Engineer: The target is a cupin domain-containing protein from Alphaproteobacteria, and its site poses a mixed chemical problem. Target W66, I98 and the proline-rich loop from P90 to P95 offer a greasy, fairly flat surface, while D71, R73 and E103 place charges close by. A binder has to cover the first without mishandling the second. Here are the two chains, each numbered sequentially from its first residue.

Target sequence: MFVALALAAAQTAVPADLDAVVAAPRNHVVLLENDEVRVLQVTVAPGETEAIHEHRWPSVIHIQSWQPAEDVRYAVRNGRMVELSRTALPAGAPPPAIWSPREEPHAITNKGSAPFRLFRVELKRPPR

Starting nanobody: QVQLQESGGGLVQAGGSLRLSCAASRSLSSINFMNWYRQPPGMQRELVATILSGDITNYADSVKGRFTISRDRARNTVYLQMNSLKPEDTGVYYCNAIIFGEGPAGYAPYWGQGTQVTVSS

Computed backbone of the complex, before any changes:
Amino acid sequence: MFVALALAAAQTAVPADLDAVVAAPRNHVVLLENDEVRVLQVTVAPGETEAIHEHRWPSVIHIQSWQPAEDVRYAVRNGRMVELSRTALPAGAPPPAIWSPREEPHAITNKGSAPFRLFRVELKRPPR
Amino acid sequence: QVQLQESGGGLVQAGGSLRLSCAASRSLSSINFMNWYRQPPGMQRELVATILSGDITNYADSVKGRFTISRDRARNTVYLQMNSLKPEDTGVYYCNAIIFGEGPAGYAPYWGQGTQVTVSS
């Protein structure tokens, strides 16, 4: 009970910087970066939930290893994180390449028994 | 965008059968995951069955062996055949599609309006 309450309170605090590589560094490793792009290796271990983070640039995503997952989306309201949505992503084979716009704060939980892995190519200067 | 419309719900006695249909406004080949969910009275929505590209299927443990998800690509329709129905199968059944490459999250979920299934003892 006290542990659950303490965790909930900690999870509602808003970090100063929600950039994926700052807020969720265990899950977002920079592989390449220049003025045009930042390429991330994204990994979520079986049973792991990412720390809440955002993606500030639109991206091309390449799926390496898909696992069933839960994607929880958040907003910052009155200095606190508020859950907006919770989406179950079933086991399967999504397209190997996906366009992703900028993403509001979110956290993925890997519900599978193997790593959830993808490359994210962030476009620092997206077309107008 | 895709519109989903469920049909086939109703009242049935325990041990009976129903077939639910979900008509999609887009070709099923362009939809990555098609799912059936249900919401029992006073409970949260739960995943029942999934059908993917290549007709690969997955089921919740509570319905394995009794429910079958299938599709008819010519009719753009996904089915849930429900056999050996039990009172605990009562709830609103929703069709759901997940399409990657759309929406603010790099995917978009789409939901039907739901169809009521009531299993009486």

What does the starting design do with this surface?

Analyst: All of this is modelled: the structures are computed, and so is every verdict on whether a mutation strengthens, weakens or preserves binding. In the model, binder F33 and F100 cover much of the greasy patch around target W66, with N32, T50 and L52 touching the proline loop. Binder Y107 reaches the polar side, with a hydrogen bond to target D71. This design is the first reference.

Engineer: Start with F33 in CDR1. Is the F33T variant worth pursuing for binding?

Analyst: No, it is predicted to bind worse, so the reference stands. F33 lies against target W66, P90 and G92, whereas T33 has no reliably modelled position. The likely reason is size and polarity: threonine is smaller and more polar than the aromatic ring it replaces, so it offers this greasy surface less.

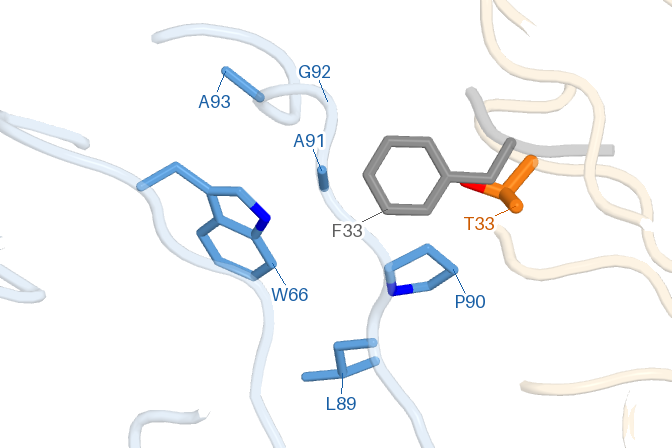
F33T, with the old side chain in gray, the new one in orange and target residues including W66, P90 and G92 in blue. Dashes in these pictures mark polar contacts in a single prediction; some don't hold up in repeat predictions, and the text doesn't count them.

Engineer: A105 is in CDR3, near the target's charged residues. Would A105E make the binder better?

Analyst: Probably not; the prediction is weaker binding, and the reference is unchanged. A105 makes only slight contact with target R73, S100, P101 and E103. E105 might be expected to pair with R73, but the model doesn't place it confidently. Its negative charge also arrives close to target E103, which may be part of the cost.

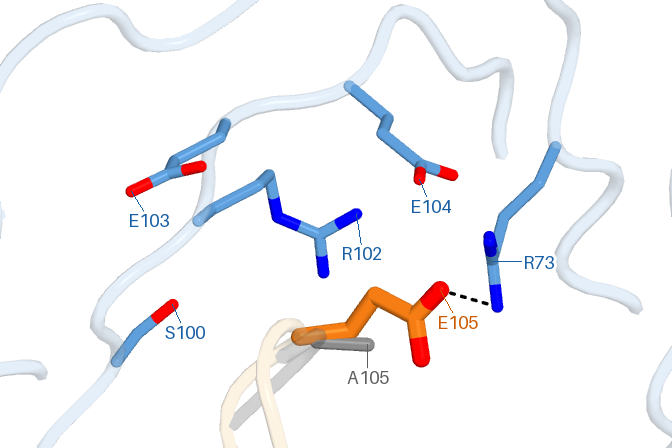
A105E beside target residues R73, S100 and E103.

Engineer: Next door is G106, which has no side chain. Would G106Q leave the binder binding the target any differently from the reference?

Analyst: No, essentially no differently, according to the prediction, so G106 stays. The glycine only grazes target I98, W99, S100 and P101. Q106 gains a hydrogen bond to target R73 and rests against I98 and S100. Those contacts look useful, yet they bring no predicted gain; perhaps a polar side chain gets little from a partly greasy surface.

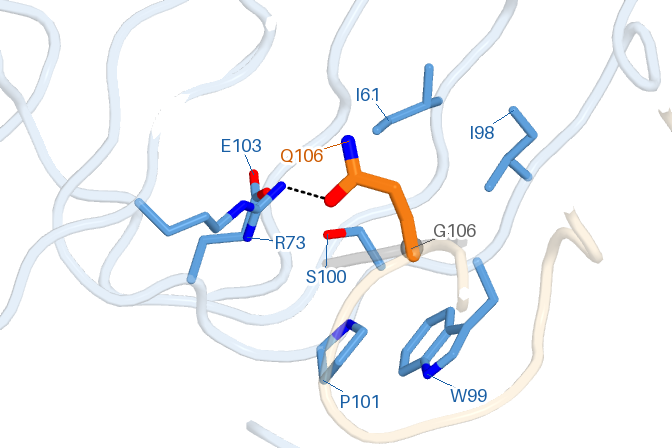
G106Q near target residues R73, I98 and S100.

Engineer: Same position, with a large aromatic side chain instead. Any binding penalty from G106W?

Analyst: None; it's a predicted bonus, and G106W enters the reference. W106 spreads over target I61, W66, L89, I98 and S100, where glycine had only marginal contact. The inference is that a broad aromatic surface suits this mostly hydrophobic patch.

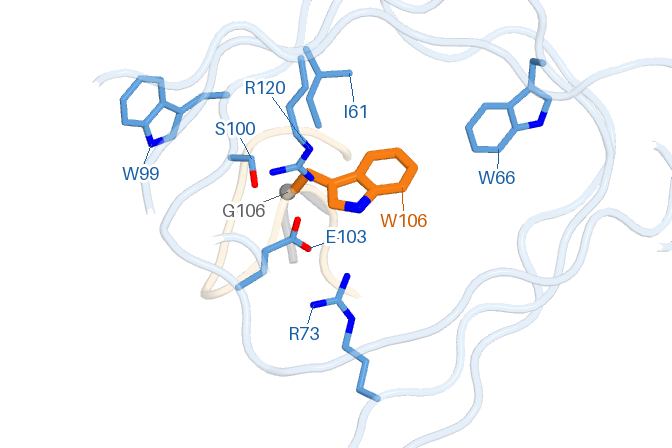
G106W among target residues I61, W66 and S100.

Engineer: F100, also in CDR3, is already aromatic. Is the F100W variant a poorer binder of the target than the reference?

Analyst: Yes, a poorer binder by prediction, so F100 is kept. F100 packs against target W66, P94, P95 and I98. W100 keeps the first three but exchanges target I98 for L89. Elsewhere, binder F33 loses its contact with target W66, and binder I98 loses its contact with target L89. Tryptophan's larger size may be what disturbs these neighbors.

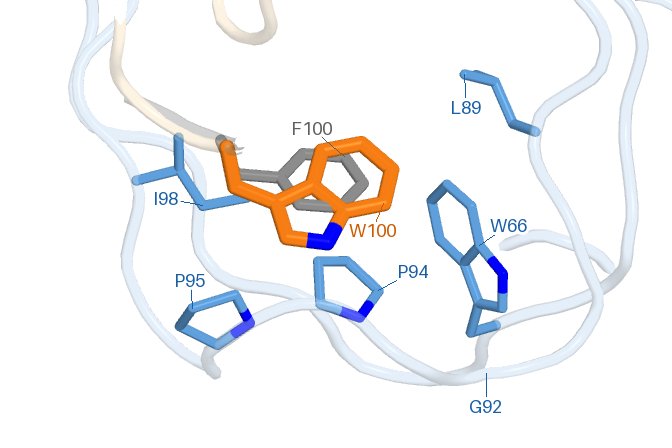
F100W with target residues W66, L89, P94, P95 and I98.

Engineer: Over to CDR2, where L52 faces the target's loop. Is the L52P variant worth pursuing for binding?

Analyst: Yes, it is predicted to bind better, and L52P joins the reference. The contacts don't explain why: L52 packs against target G92, while P52 touches that glycine only lightly. The improvement can't be credited to a larger interface at this position.

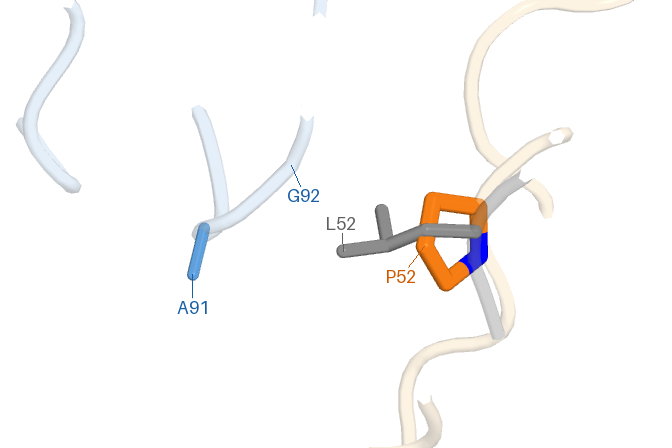
L52P facing target residues A91 and G92.

Engineer: N32 is in CDR1, close to target P95. Would N32H make the binder better?

Analyst: Probably, yes; the model ranks it ahead, and N32H is carried forward. Both asparagine and histidine pack against target P95, so the list of contacts is the same. A plausible difference is aromaticity: histidine lays a ring against the proline where asparagine has an amide.

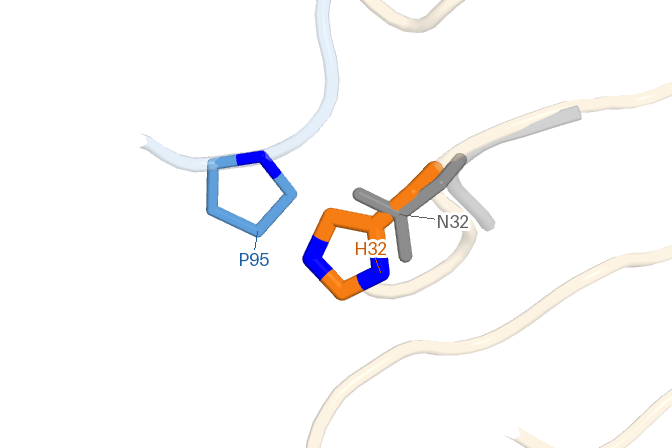
N32H against target residue P95.

Engineer: Y107, in CDR3, sits by the acidic D71. Would Y107K leave the binder binding the target any differently from the reference?

Analyst: Yes, more weakly, by prediction, so Y107 remains. The tyrosine hydrogen-bonds to target D71 and packs on D71, T87 and L89. K107 forms salt bridges with target D71 and E103 but loses the T87 contact and the hydrogen bond. Nearby, binder W106 gains a hydrogen bond to target E103 and a contact with L118, but leaves L89. The added charge pairing apparently doesn't repay the lost aromatic surface.

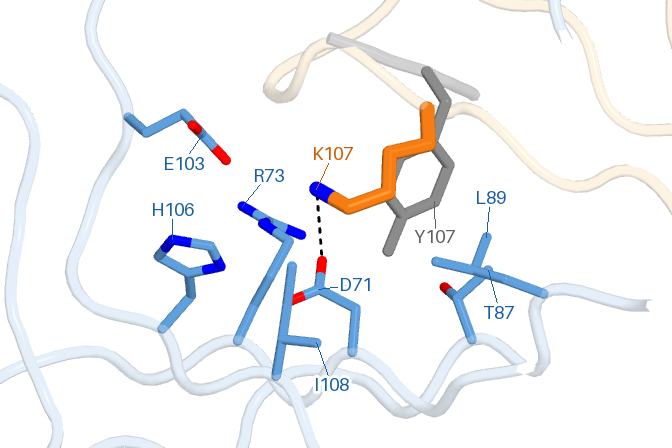
Y107K with target residues D71, T87, L89 and E103.

Engineer: Now two mutations together: N58Y in CDR2 and I98L in CDR3. Any binding penalty from N58Y/I98L?

Analyst: None; the pair is a predicted bonus, and both mutations enter the reference. N58 barely reaches target A91, while Y58 packs on A91 and G92. Binder I98 makes marginal contact with target A88, L89 and P90; L98 packs on P90. Binder F33 also trades target A91 for A93, and binder P109 loses T87. More nonpolar contact with the loop is a reasonable explanation, but the two mutations can't be credited separately.

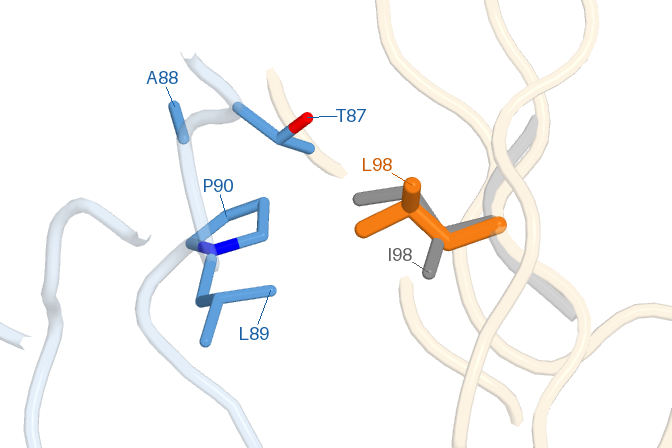
I98L in the binder, near target residues A88, L89 and P90.

Engineer: Another pair: H32S in CDR1 and A105S in CDR3. Is the H32S/A105S variant a poorer binder of the target than the reference?

Analyst: No, it is predicted to be an equivalent binder, so the reference keeps H32 and A105. S32 has only a faint contact with target P95, where H32 packs. S105 gains hydrogen bonds to target R73 and E103. The small polar serine may offset a loss at position 32, but the pair doesn't show whether that is so.

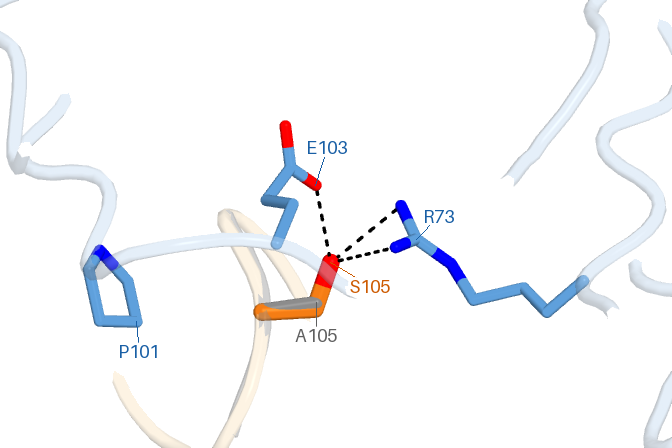
A105S near target residues R73, P101 and E103.

Engineer: Back to CDR2, with leucine in place of the reference's proline. Is the P52L variant worth pursuing for binding?

Analyst: No, it is predicted to bind worse, and P52 stays. Both side chains pack against target G92. Elsewhere, binder T50 loses its contact with target P90, while binder P109 gains one with T87. The lost loop contact may contribute, but the direct contacts at position 52 don't account for the preference for proline.

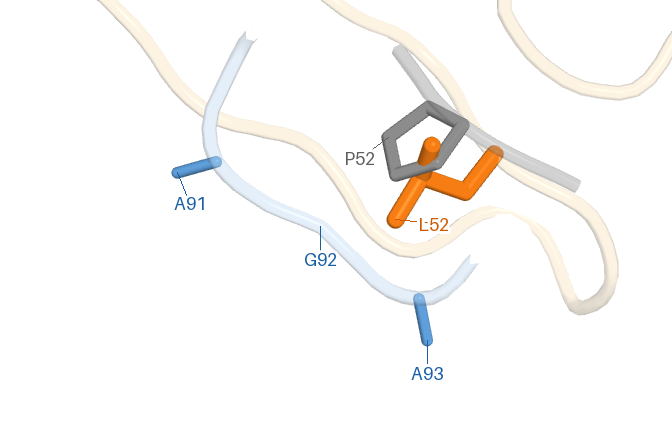
P52L facing target residues A91, G92 and A93.

Engineer: And an aromatic side chain there? Would P52Y make the binder better?

Analyst: Probably not; it looks worse in the predictions, so P52 is retained. Y52 packs on target G92 and adds A93, yet other contacts disappear: binder F33 from target W66, Y58 from G92, and W106 from E103. Binder P109 does gain T87. Tyrosine's bulk may disturb its neighbors more than its own new contact helps.

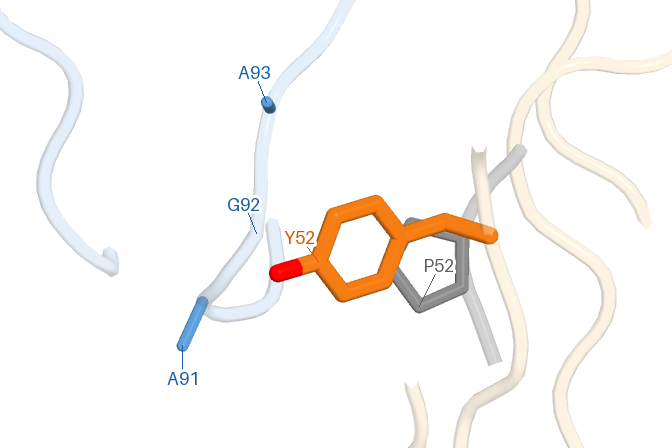
P52Y facing target residues A91, G92 and A93.

Engineer: Next, Y58F in CDR2 together with W106G in CDR3. Would Y58F/W106G leave the binder binding the target any differently from the reference?

Analyst: Yes, far more weakly, by prediction, and neither mutation is adopted. F58 keeps the tyrosine's contacts with target A91 and G92. G106 gives up packing on target I61, W66, L89 and E103, leaving only marginal contact around I98 to P101. Losing the large aromatic surface at 106 is the likelier cause, in line with G106W alone being favored, but Y58F isn't tested by itself.

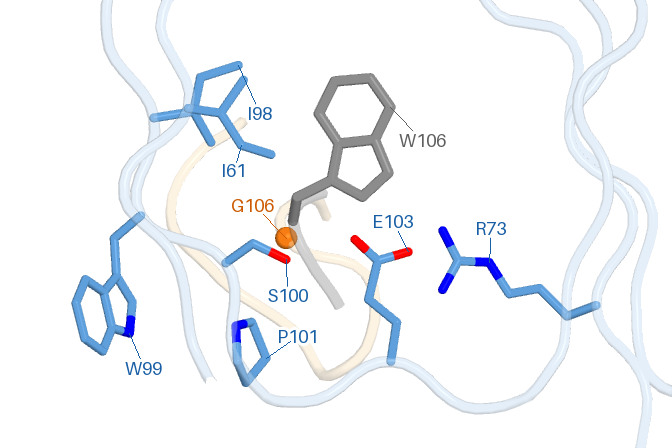
W106G near target residues I61, I98, S100 and E103.

Engineer: H32S again, this time with P109R at the far end of CDR3. Any binding penalty from H32S/P109R?

Analyst: Yes, a predicted penalty, so H32 and P109 stay. S32 again touches target P95 only weakly. R109 gains hydrogen bonds to target T87 and to the backbone of R86, but binder F33 loses its contact with target W66. Bringing a positive charge near target R86 may be unhelpful, though the pair leaves the share of each mutation open.

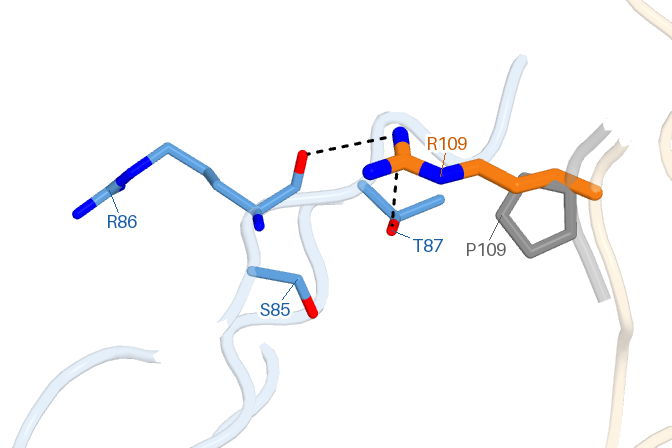
P109R near target residues S85, R86 and T87.

Engineer: One more CDR3 pair, bringing in two acids. Is the F100D/G101E variant a poorer binder of the target than the reference?

Analyst: Yes, a far poorer binder by prediction, and the reference is unchanged. F100 packs on target W66, P94, P95 and I98; G101 only skims I98 and W99. Neither D100 nor E101 is placed confidently. Putting negative charge against a greasy surface is a likely cause, though the two mutations aren't separated.

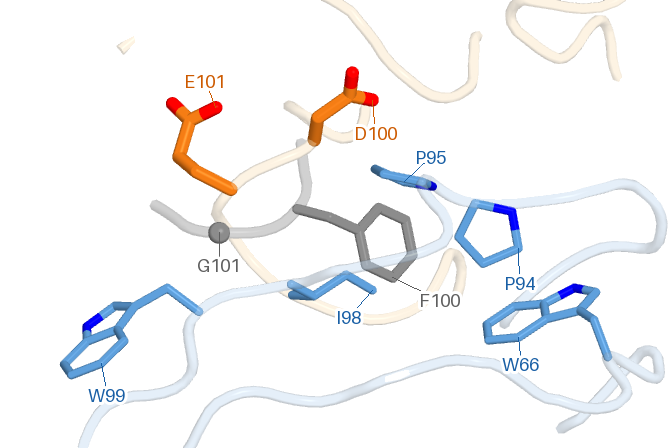
F100D/G101E laid onto the earlier design's pose, with target residues W66, P94, P95, I98 and W99.

Engineer: Which design comes out on top, then?

Analyst: The reference carrying N32H, L52P, N58Y, I98L and G106W. It is predicted to bind far better than the starting design, with a confidently modelled interface.

Final nanobody: QVQLQESGGGLVQAGGSLRLSCAASRSLSSIHFMNWYRQPPGMQRELVATIPSGDITYYADSVKGRFTISRDRARNTVYLQMNSLKPEDTGVYYCNALIFGEGPAWYAPYWGQGTQVTVSS

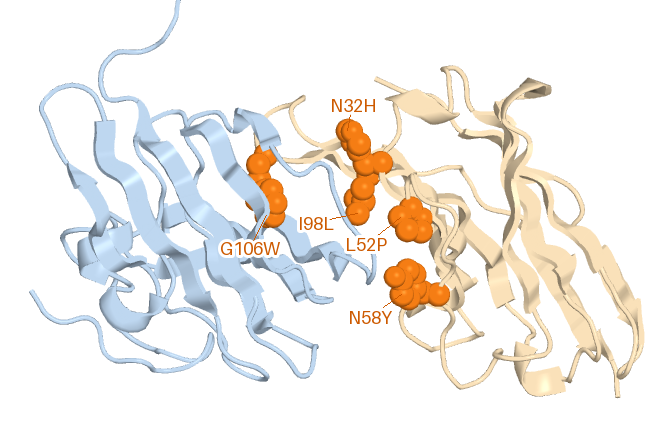
The whole final complex, with the target in pale blue, the binder in pale orange and the side chains that differ from the start as orange spheres.

Engineer: What does this target want from a binder?

Analyst: The predictions favor aromatic cover over the greasy patch. Position 106 favors tryptophan; glutamine there brings no gain over glycine. Position 100 favors phenylalanine: tryptophan is worse, and aspartate fares badly in a pair. Position 33 favors phenylalanine over threonine.

On the polar side, tyrosine at 107 combines a hydrogen bond to target D71 with packing, and lysine's salt bridges don't replace it.

Along the proline loop, position 52 favors proline over leucine and tyrosine, for reasons the contacts leave unclear. Histidine at 32 is preferred to asparagine; serine there appears only in pairs, one neutral and one worse. Tyrosine at 58 and leucine at 98 are favored together, with their separate shares unknown.

What to avoid is polar or charged replacements for the aromatic residues, and glutamate at 105. New hydrogen bonds or salt bridges alone aren't a reliable sign of stronger predicted binding here, and neither is a longer list of contacts.